The target was a fumarylacetoacetate hydrolase family protein from Bacteroidota.

Target sequence: MKIICLGQNYPHGEAAAPPQPVIFLKPDSCILHGGNPFFLPEFSQRITLEAELAVRICRLGKYIDPRFAHKYYDAFTLGIDFTAQDLYDRLAAEGQPVDIAKGFDGAAAIGRWIDKGAFEDPGRICFGLSDGEKDVMRGEAGQMRFSIDQAIGIVSRYYTLKTGDILLTGAPAAALTVKGGERFTGWIDREEVLRLKIK

Starting nanobody, numbered sequentially along the chain: EVQLVESGGGLVQAGESLRLSCAASGSSSNFEIMGWYRQPPGKQREGVAAISRIGKPYYAESVKGRFAISKANAKNTVYLQMNSLRPEDTAVYYCKVWYDYVEYWGQGTQVTVSS

Predicted complex (target, then binder):
Amino acid sequence: MKIICLGQNYPHGEAAAPPQPVIFLKPDSCILHGGNPFFLPEFSQRITLEAELAVRICRLGKYIDPRFAHKYYDAFTLGIDFTAQDLYDRLAAEGQPVDIAKGFDGAAAIGRWIDKGAFEDPGRICFGLSDGEKDVMRGEAGQMRFSIDQAIGIVSRYYTLKTGDILLTGAPAAALTVKGGERFTGWIDREEVLRLKIK
Amino acid sequence: EVQLVESGGGLVQAGESLRLSCAASGSSSNFEIMGWYRQPPGKQREGVAAISRIGKPYYAESVKGRFAISKANAKNTVYLQMNSLRPEDTAVYYCKVWYDYVEYWGQGTQVTVSS
């Protein structure tokens, strides 16, 4: 299975967004299942995270028409997209692939899945991350540049979607730098779906 | 939409200094990487220097100690101070910025170093 990630899928107040979302992958070895802490890796001095609505793929398909995309996913949760930001910056500055800076072990925390039937309209799902005092990240799926259905249409032109694949639909909020000892609670609508501890 | 305008190129004598600047217009984005590439006559474009959002510089070995990169965040501008110039530094110098997997390039400015 694989994690398909979207970049630039939310408006930033600038007109110069690319004509389709940025697409990159995280391997399944990235997955940090709920309950497990994120250990700060020794190869990075600056880890950032972004909170994103995550979608579970439930059907094999390629070249999916967006009108039928709803048949290809069955659940939602919150996903955390970790970046080793100093490593990312160095690789990008050197003109090298940045893959390892987002694809290292534990670089994607995935919360508990909630069946899509619990939601009347995926475009109205709200999601966020709390530090225990306030929401540090918030988003609404309706603000996506490309909806879940449109994104499935786009990404399935390049990748065969398989049961168990995860789509991270983009980050509405700026990346947050994290440090050891921090704790976060992730939610979608009224449901807590993720507890994240940075160690 | 993002447009990069280089300035400061020209003809100088070996051993002299030159300062390039690159202003990004049409955006107030906080770019992840800003930097300089150069294309010597008859050769491929090569990296020269880059600077991260937090101000950490990166240099090609051929320019370390002679060139210094800096930026002015409030002006969305990156600078390249080129000291102790040599004839082999002769090239078209291009500004490049990087944001979230997308590259933007300037039109280039000619730097010529005579012996």

Every structure and binding effect described here was computed, and none was measured.

The first step made two edits in the binder's CDR3, Asp100 to Tyr and Tyr101 to Leu. Asp100 had hydrogen-bonded to the backbone of target Gln8, while Tyr101 lay against target Val22, Phe24, Tyr88, Val98 and Lys102. With these edits applied, predicted binding went down from the starting design. No reliable pose emerged, so there were no new contacts to inspect. Perhaps giving up both a hydrogen bond and a well-surrounded ring cost more than the replacements returned.

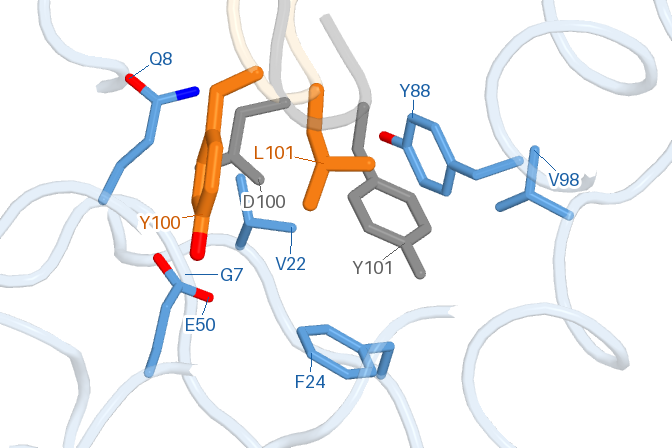
Asp100 to Tyr and Tyr101 to Leu are laid onto the earlier pose near target Gln8, Phe24 and Glu50, with old side chains gray, new ones orange and target residues blue. In every panel, a dashed line is a polar contact in that particular model; the text follows the consensus of the predictions, so the two can differ.

We went back to the start, and the next step paired Tyr101 to Leu with Trp98 to Tyr. Trp98, also in CDR3, had hydrogen-bonded to target Tyr88 and rested on Ala92, both on one helix. Under this variant, the modelled interaction was disfavoured. Its placement was again uncertain. Both edits shrank large aromatics, which may have left the interface underfilled.

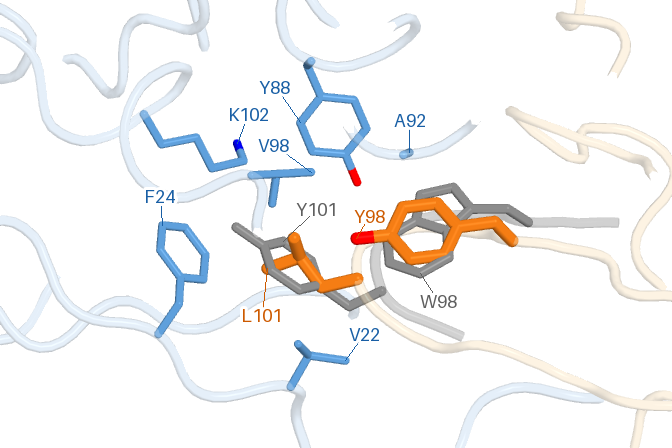
Trp98 to Tyr and Tyr101 to Leu are shown with target Phe24, Tyr88 and Ala92.

Then came Tyr101 to Leu with Ser29 to Phe in CDR1 and Ile54 to Val in CDR2. Ser29 had no lasting contact, and Ile54 only grazed target Arg46. Against the starting design, the predicted outcome was a loss. Without a dependable pose the cause stayed open, although Leu101 was the common thread so far.

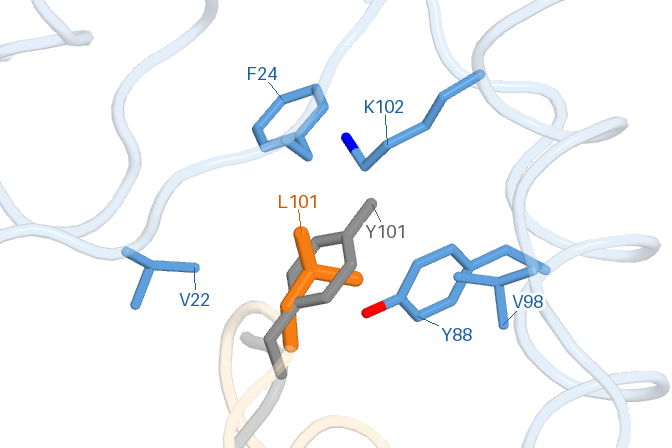
Tyr101 to Leu is shown among target Val22, Phe24, Tyr88, Val98 and Lys102.

The fourth step combined Trp98 to Tyr, Asp100 to Tyr and Tyr101 to Leu, removing the original CDR3 side chains that met target Tyr88, Gln8 and Phe24. It also changed the non-contacting Ser29 to Val. With all four applied, predicted binding went up, and this became the best design so far.

Tyr100 now reached target Gly7, Gln8, Phe24, Glu50 and Lys102, and hydrogen-bonded to Glu50. Tyrosine suits such a mixed site, offering a ring to the nonpolar surface and a hydroxyl to the acid. Leu101 kept target Val22, Phe24 and Tyr88, and its backbone hydrogen-bonded to Tyr88. Tyr98 leaned on Tyr88 and Ala92 without the old hydrogen bond, while Val29 made no steady contact. Notice that these CDR3 edits had lost in pairs. Plausibly the loop needed to repack as a unit, though Val29 might also have contributed.

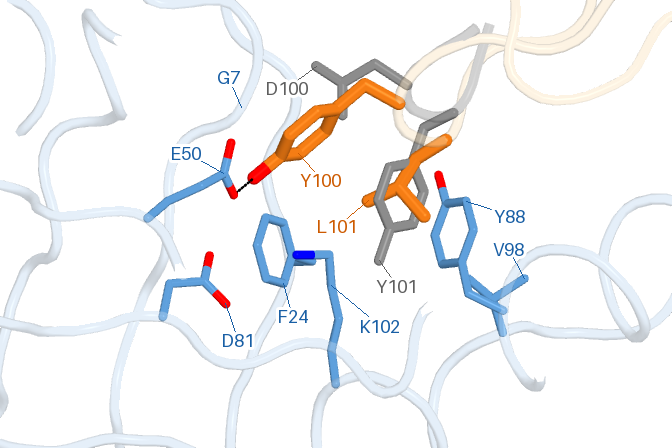
Asp100 to Tyr and Tyr101 to Leu are shown with target Phe24, Glu50, Asp81 and Tyr88.

From there, we tried Ile33 to Val in CDR1 and Ser52 to Asn in CDR2. Ile33 had covered Asp89, Ala92 and Ala93 on the target helix, and Ser52 just brushed Asp89. Under this variant, the computed interaction was strongly disfavoured relative to the best design so far. The binder had no trustworthy placement, and the old contacts did not explain so large a drop from such modest edits.

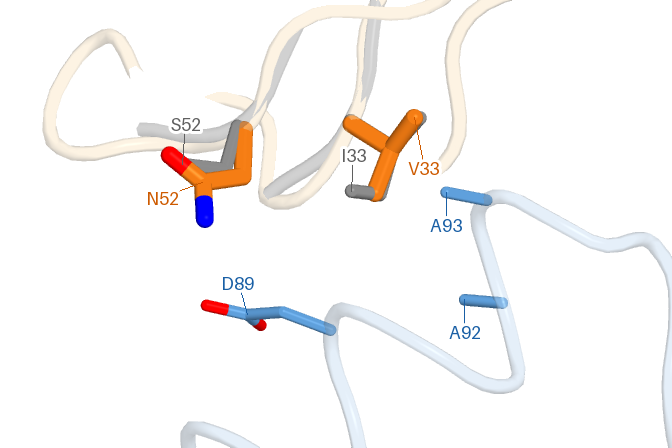
Ile33 to Val and Ser52 to Asn are laid onto the earlier pose beside target Asp89, Ala92 and Ala93.

The next step changed Ser28 to Asp and Asn30 to Glu in CDR1, and Glu103 to Ser in CDR3. Only Ser28 had touched the target, and lightly, at His12. Compared with the best design so far, the predicted outcome was a gain, and all three edits were carried forward. Asp28 skimmed the target loop from His12 to Ala15, while Glu30 and Ser103 had no regular partner. These contacts explained little, though the redistributed charge may have helped.

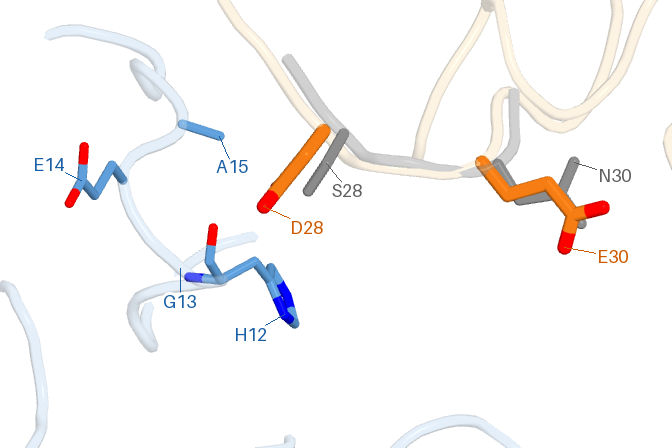
Ser28 to Asp and Asn30 to Glu are shown near target His12, Gly13, Glu14 and Ala15.

We then changed three binder tyrosines: Tyr58 to Lys, Tyr99 to Ser and Tyr104 to Asn. Tyr58, in CDR2, had rested on target Arg90 and Ala93. In CDR3, Tyr99 lay against target Gln8 and hydrogen-bonded to it through its own backbone, and Tyr104 grazed Gln8 and Pro18. With these edits applied, predicted binding fell steeply below the best design so far. No credible pose remained. Removing three rings probably cost packing, and Lys58 may have put a positive charge near Arg90.

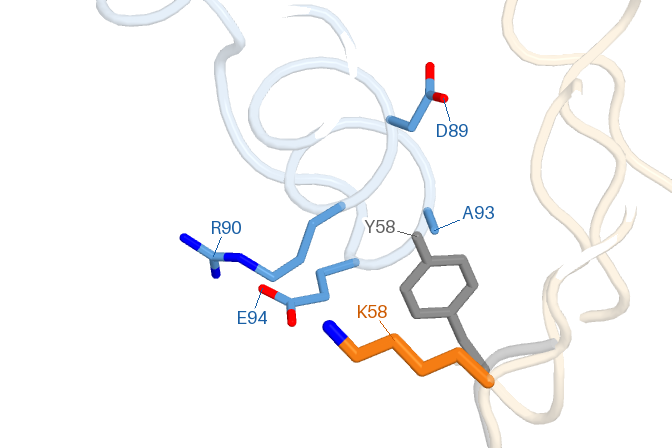
Tyr58 to Lys is laid onto the earlier pose beside target Asp89, Arg90, Ala93 and Glu94.

The eighth step revisited Ile33 to Val, at the contact with target Asp89, Ala92 and Ala93. It came with Lys56 to Val, at a CDR2 position with no stable contact. Under this variant, the modelled interaction was favoured, giving us a new best design so far. Val33 kept Asp89 and Ala93 but let go of Ala92, and Val56 still had no steady partner. Meanwhile, binder Ser52 settled against Asp89. The smaller valine may have let the helix sit closer, but its earlier loss suggested a dependence on context, and the credit could not be separated from Val56.

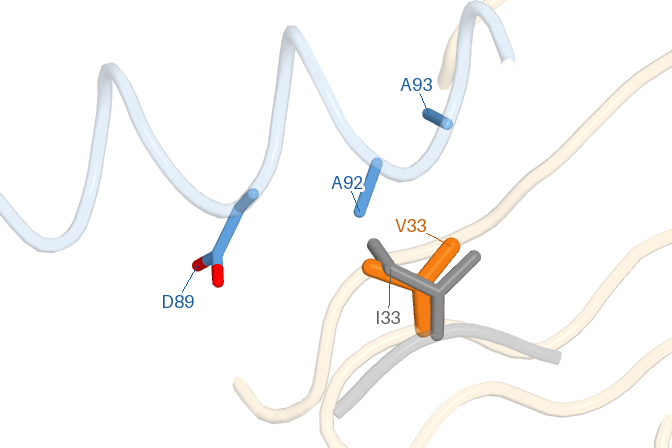
Ile33 to Val is shown against target Asp89, Ala92 and Ala93.

Next came Ser52 to Asn alone, at a position now resting on target Asp89. With the best design so far as the comparison, the predicted outcome was a gain, and the edit was kept. Asn52 held that contact and added a hydrogen bond to Asp89, probably because its longer amide side chain could reach the carboxylate. Here the credit belonged to one edit. Yet Val33 and Asn52 were the very pair that had lost heavily before. What differed was Asp28, Glu30, Val56 and Ser103, so the background evidently mattered, in a way the contacts did not reveal.

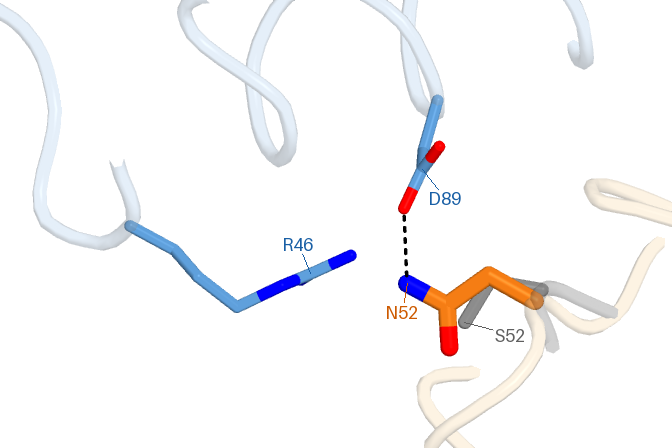
Ser52 to Asn is shown with target Arg46 and Asp89.

The following step changed Ser27 to Ala and Tyr98 to Asp. Ser27, in CDR1, had touched target Ala15, and Tyr98 lay on target Tyr88 and Ala92. With both applied, predicted binding went down sharply, and we kept the previous design. The variant could not be placed with confidence. A short, charged aspartate seemed a poor match for a surface that had accommodated aromatic rings, although Ala27 was not tested separately.

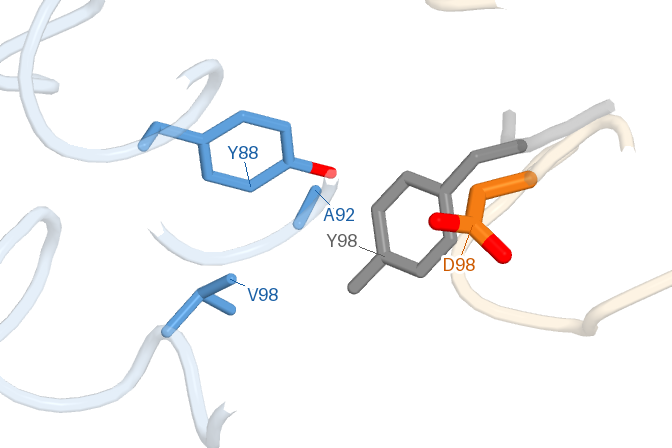
Tyr98 to Asp is laid onto the earlier pose near target Tyr88, Ala92 and Val98.

Then we tried Glu32 to Tyr by itself. This CDR1 glutamate had sat against target Tyr88 and hydrogen-bonded to it. Under this variant, the computed interaction was strongly disfavoured against the best design so far. There was no convincing pose, and this time a single edit was responsible. The bulky ring probably could not reproduce the carboxylate's hydrogen bond in the space available.

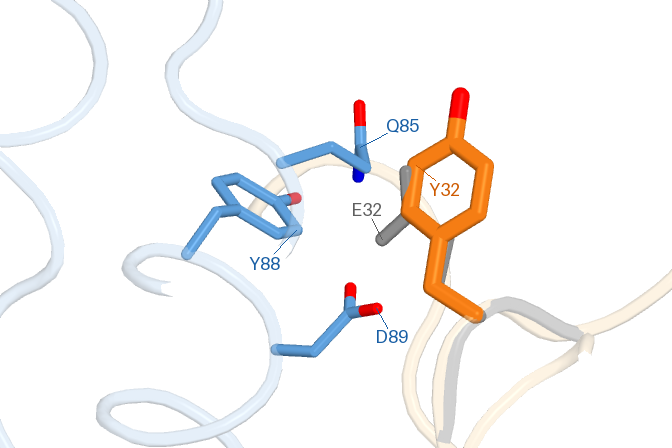
Glu32 to Tyr is laid onto the earlier pose beside target Gln85, Tyr88 and Asp89.

The twelfth step made Tyr100 to Trp and Leu101 to Val. By now, Tyr100 hydrogen-bonded to both Glu50 and Asp81 on the target's strands, and Leu101 still lay against Val22, Phe24 and Tyr88. Relative to the best design so far, the predicted outcome was a large loss. The pose was unresolved, but chemistry offered a guess: tryptophan is bulkier and lacks the hydroxyl for those acids, while valine has less reach than leucine.

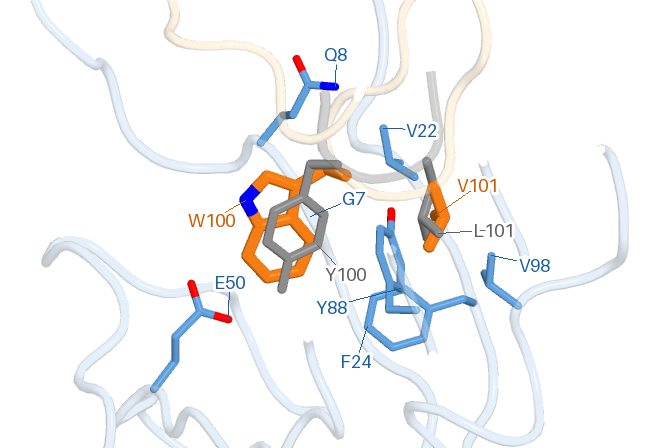
Tyr100 to Trp and Leu101 to Val are shown with target Val22, Phe24, Glu50 and Tyr88.

We next combined Val29 to Ile, Ile54 to Val, Tyr98 to Phe and Tyr100 to Asp. Val29 had been brushing target His12 and Ala15, and Ile54 now rested on Arg46. Tyr98 lay on Tyr88 and Ala92, and Tyr100 bonded to the two acids. With these edits applied, predicted binding dropped far below the best design so far.

This time we had a pose to read. Phe98 kept the same partners, Ile29 grazed target Ala16, and Val54 loosened its hold on Arg46. Asp100 stayed by Gly7 and Gln8 and regained its bond to the Gln8 backbone, but lost Phe24, Glu50, Asp81 and Lys102. That looked like the main cost, though it was not isolated.

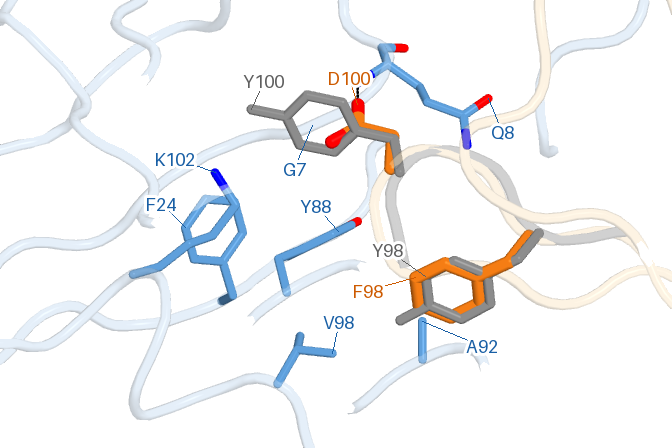
Tyr100 to Asp and Tyr98 to Phe are shown with target Gln8, Phe24, Tyr88 and Ala92.

Another step brought together Ser27 to Gly, Glu32 to Thr, Tyr58 to Trp and Leu101 to Val. The old residues had touched target Ala15, Tyr88, the Arg90 and Ala93 pair, and the patch around Phe24, respectively. Under this variant, the modelled interaction was heavily disfavoured, and the best design so far stood. With no settled pose, blame was hard to assign. Threonine may have been too short to preserve Glu32's hydrogen bond, and valine too short to fill the patch.

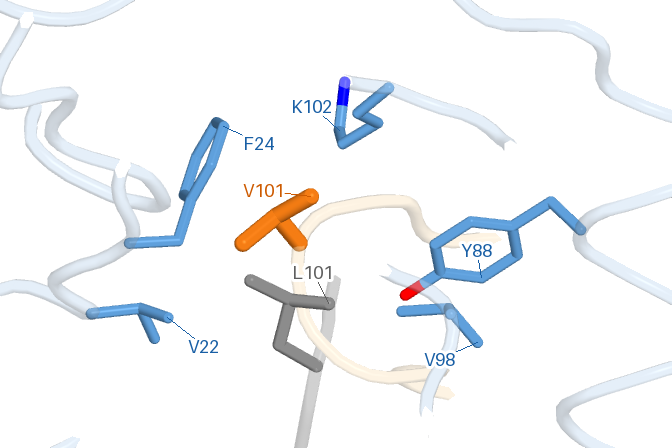
Leu101 to Val is shown among target Val22, Phe24, Tyr88, Val98 and Lys102.

We also tried Tyr58 to Glu, Tyr99 to Asp, Leu101 to Ile and Val102 to Phe. Tyr58 had met target Arg90 and Ala93, Tyr99 met Gln8, Leu101 met Val22, Phe24 and Tyr88, and Val102 lightly touched Gln8 and Val22. Against the best design so far, the predicted outcome was a large loss. No firm pose was found. Two rings had become acids, probably sacrificing packing, and Glu58 may have been repelled by target Asp89 and Glu94 despite the nearby Arg90.

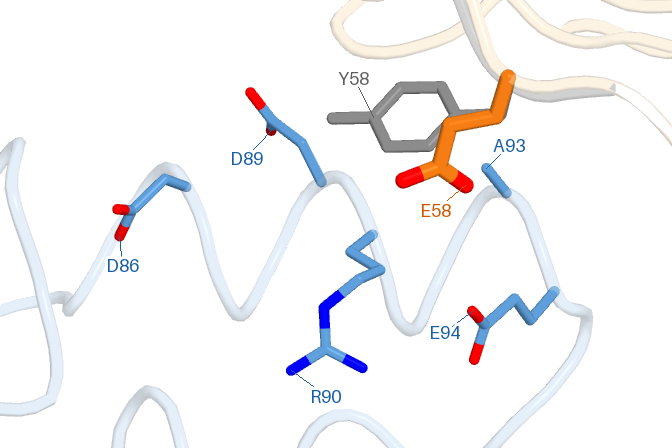
Tyr58 to Glu is laid onto the earlier pose near target Asp86, Asp89, Arg90, Ala93 and Glu94.

The best design overall was therefore the one from the ninth step. It carried Asp28, Val29, Glu30, Val33, Asn52, Val56, Tyr98, Tyr100, Leu101 and Ser103. It was predicted to bind far better than the start, with a confidently modelled interface.

Final sequence: EVQLVESGGGLVQAGESLRLSCAASGSDVEFEVMGWYRQPPGKQREGVAAINRIGVPYYAESVKGRFAISKANAKNTVYLQMNSLRPEDTAVYYCKVYYYLVSYWGQGTQVTVSS

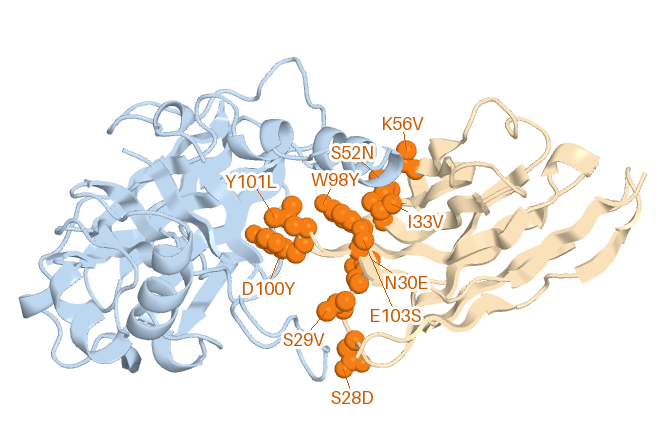
The whole final complex is shown with the target pale blue, the binder pale orange and the side chains that differ from the start as orange spheres.

So what did this target want? On its strands, the predictions favoured a tyrosine at binder position 100, with its ring against target Phe24 and its hydroxyl available to Glu50 and Asp81. Beside it they favoured Leu101 on target Val22, Phe24 and Tyr88, provided the neighbouring edits came too. Along the target helix, they favoured Glu32 bonding to Tyr88, Asn52 bonding to Asp89, a small hydrophobic residue at 33, and aromatic rings at 58 and 98. Binder Tyr99 against target Gln8 completed the core, with Ser27 on Ala15 and Ile54 on Arg46 at the edges.

The predictions argued most directly against tyrosine in place of Glu32. They also disfavoured designs that traded interface tyrosines for charged or small polar residues, put tryptophan at 58 or 100, or put valine or isoleucine at 101, though those edits always came with others. Above all, they favoured judging edits in combination, since several that lost in one setting belonged to the best design in another.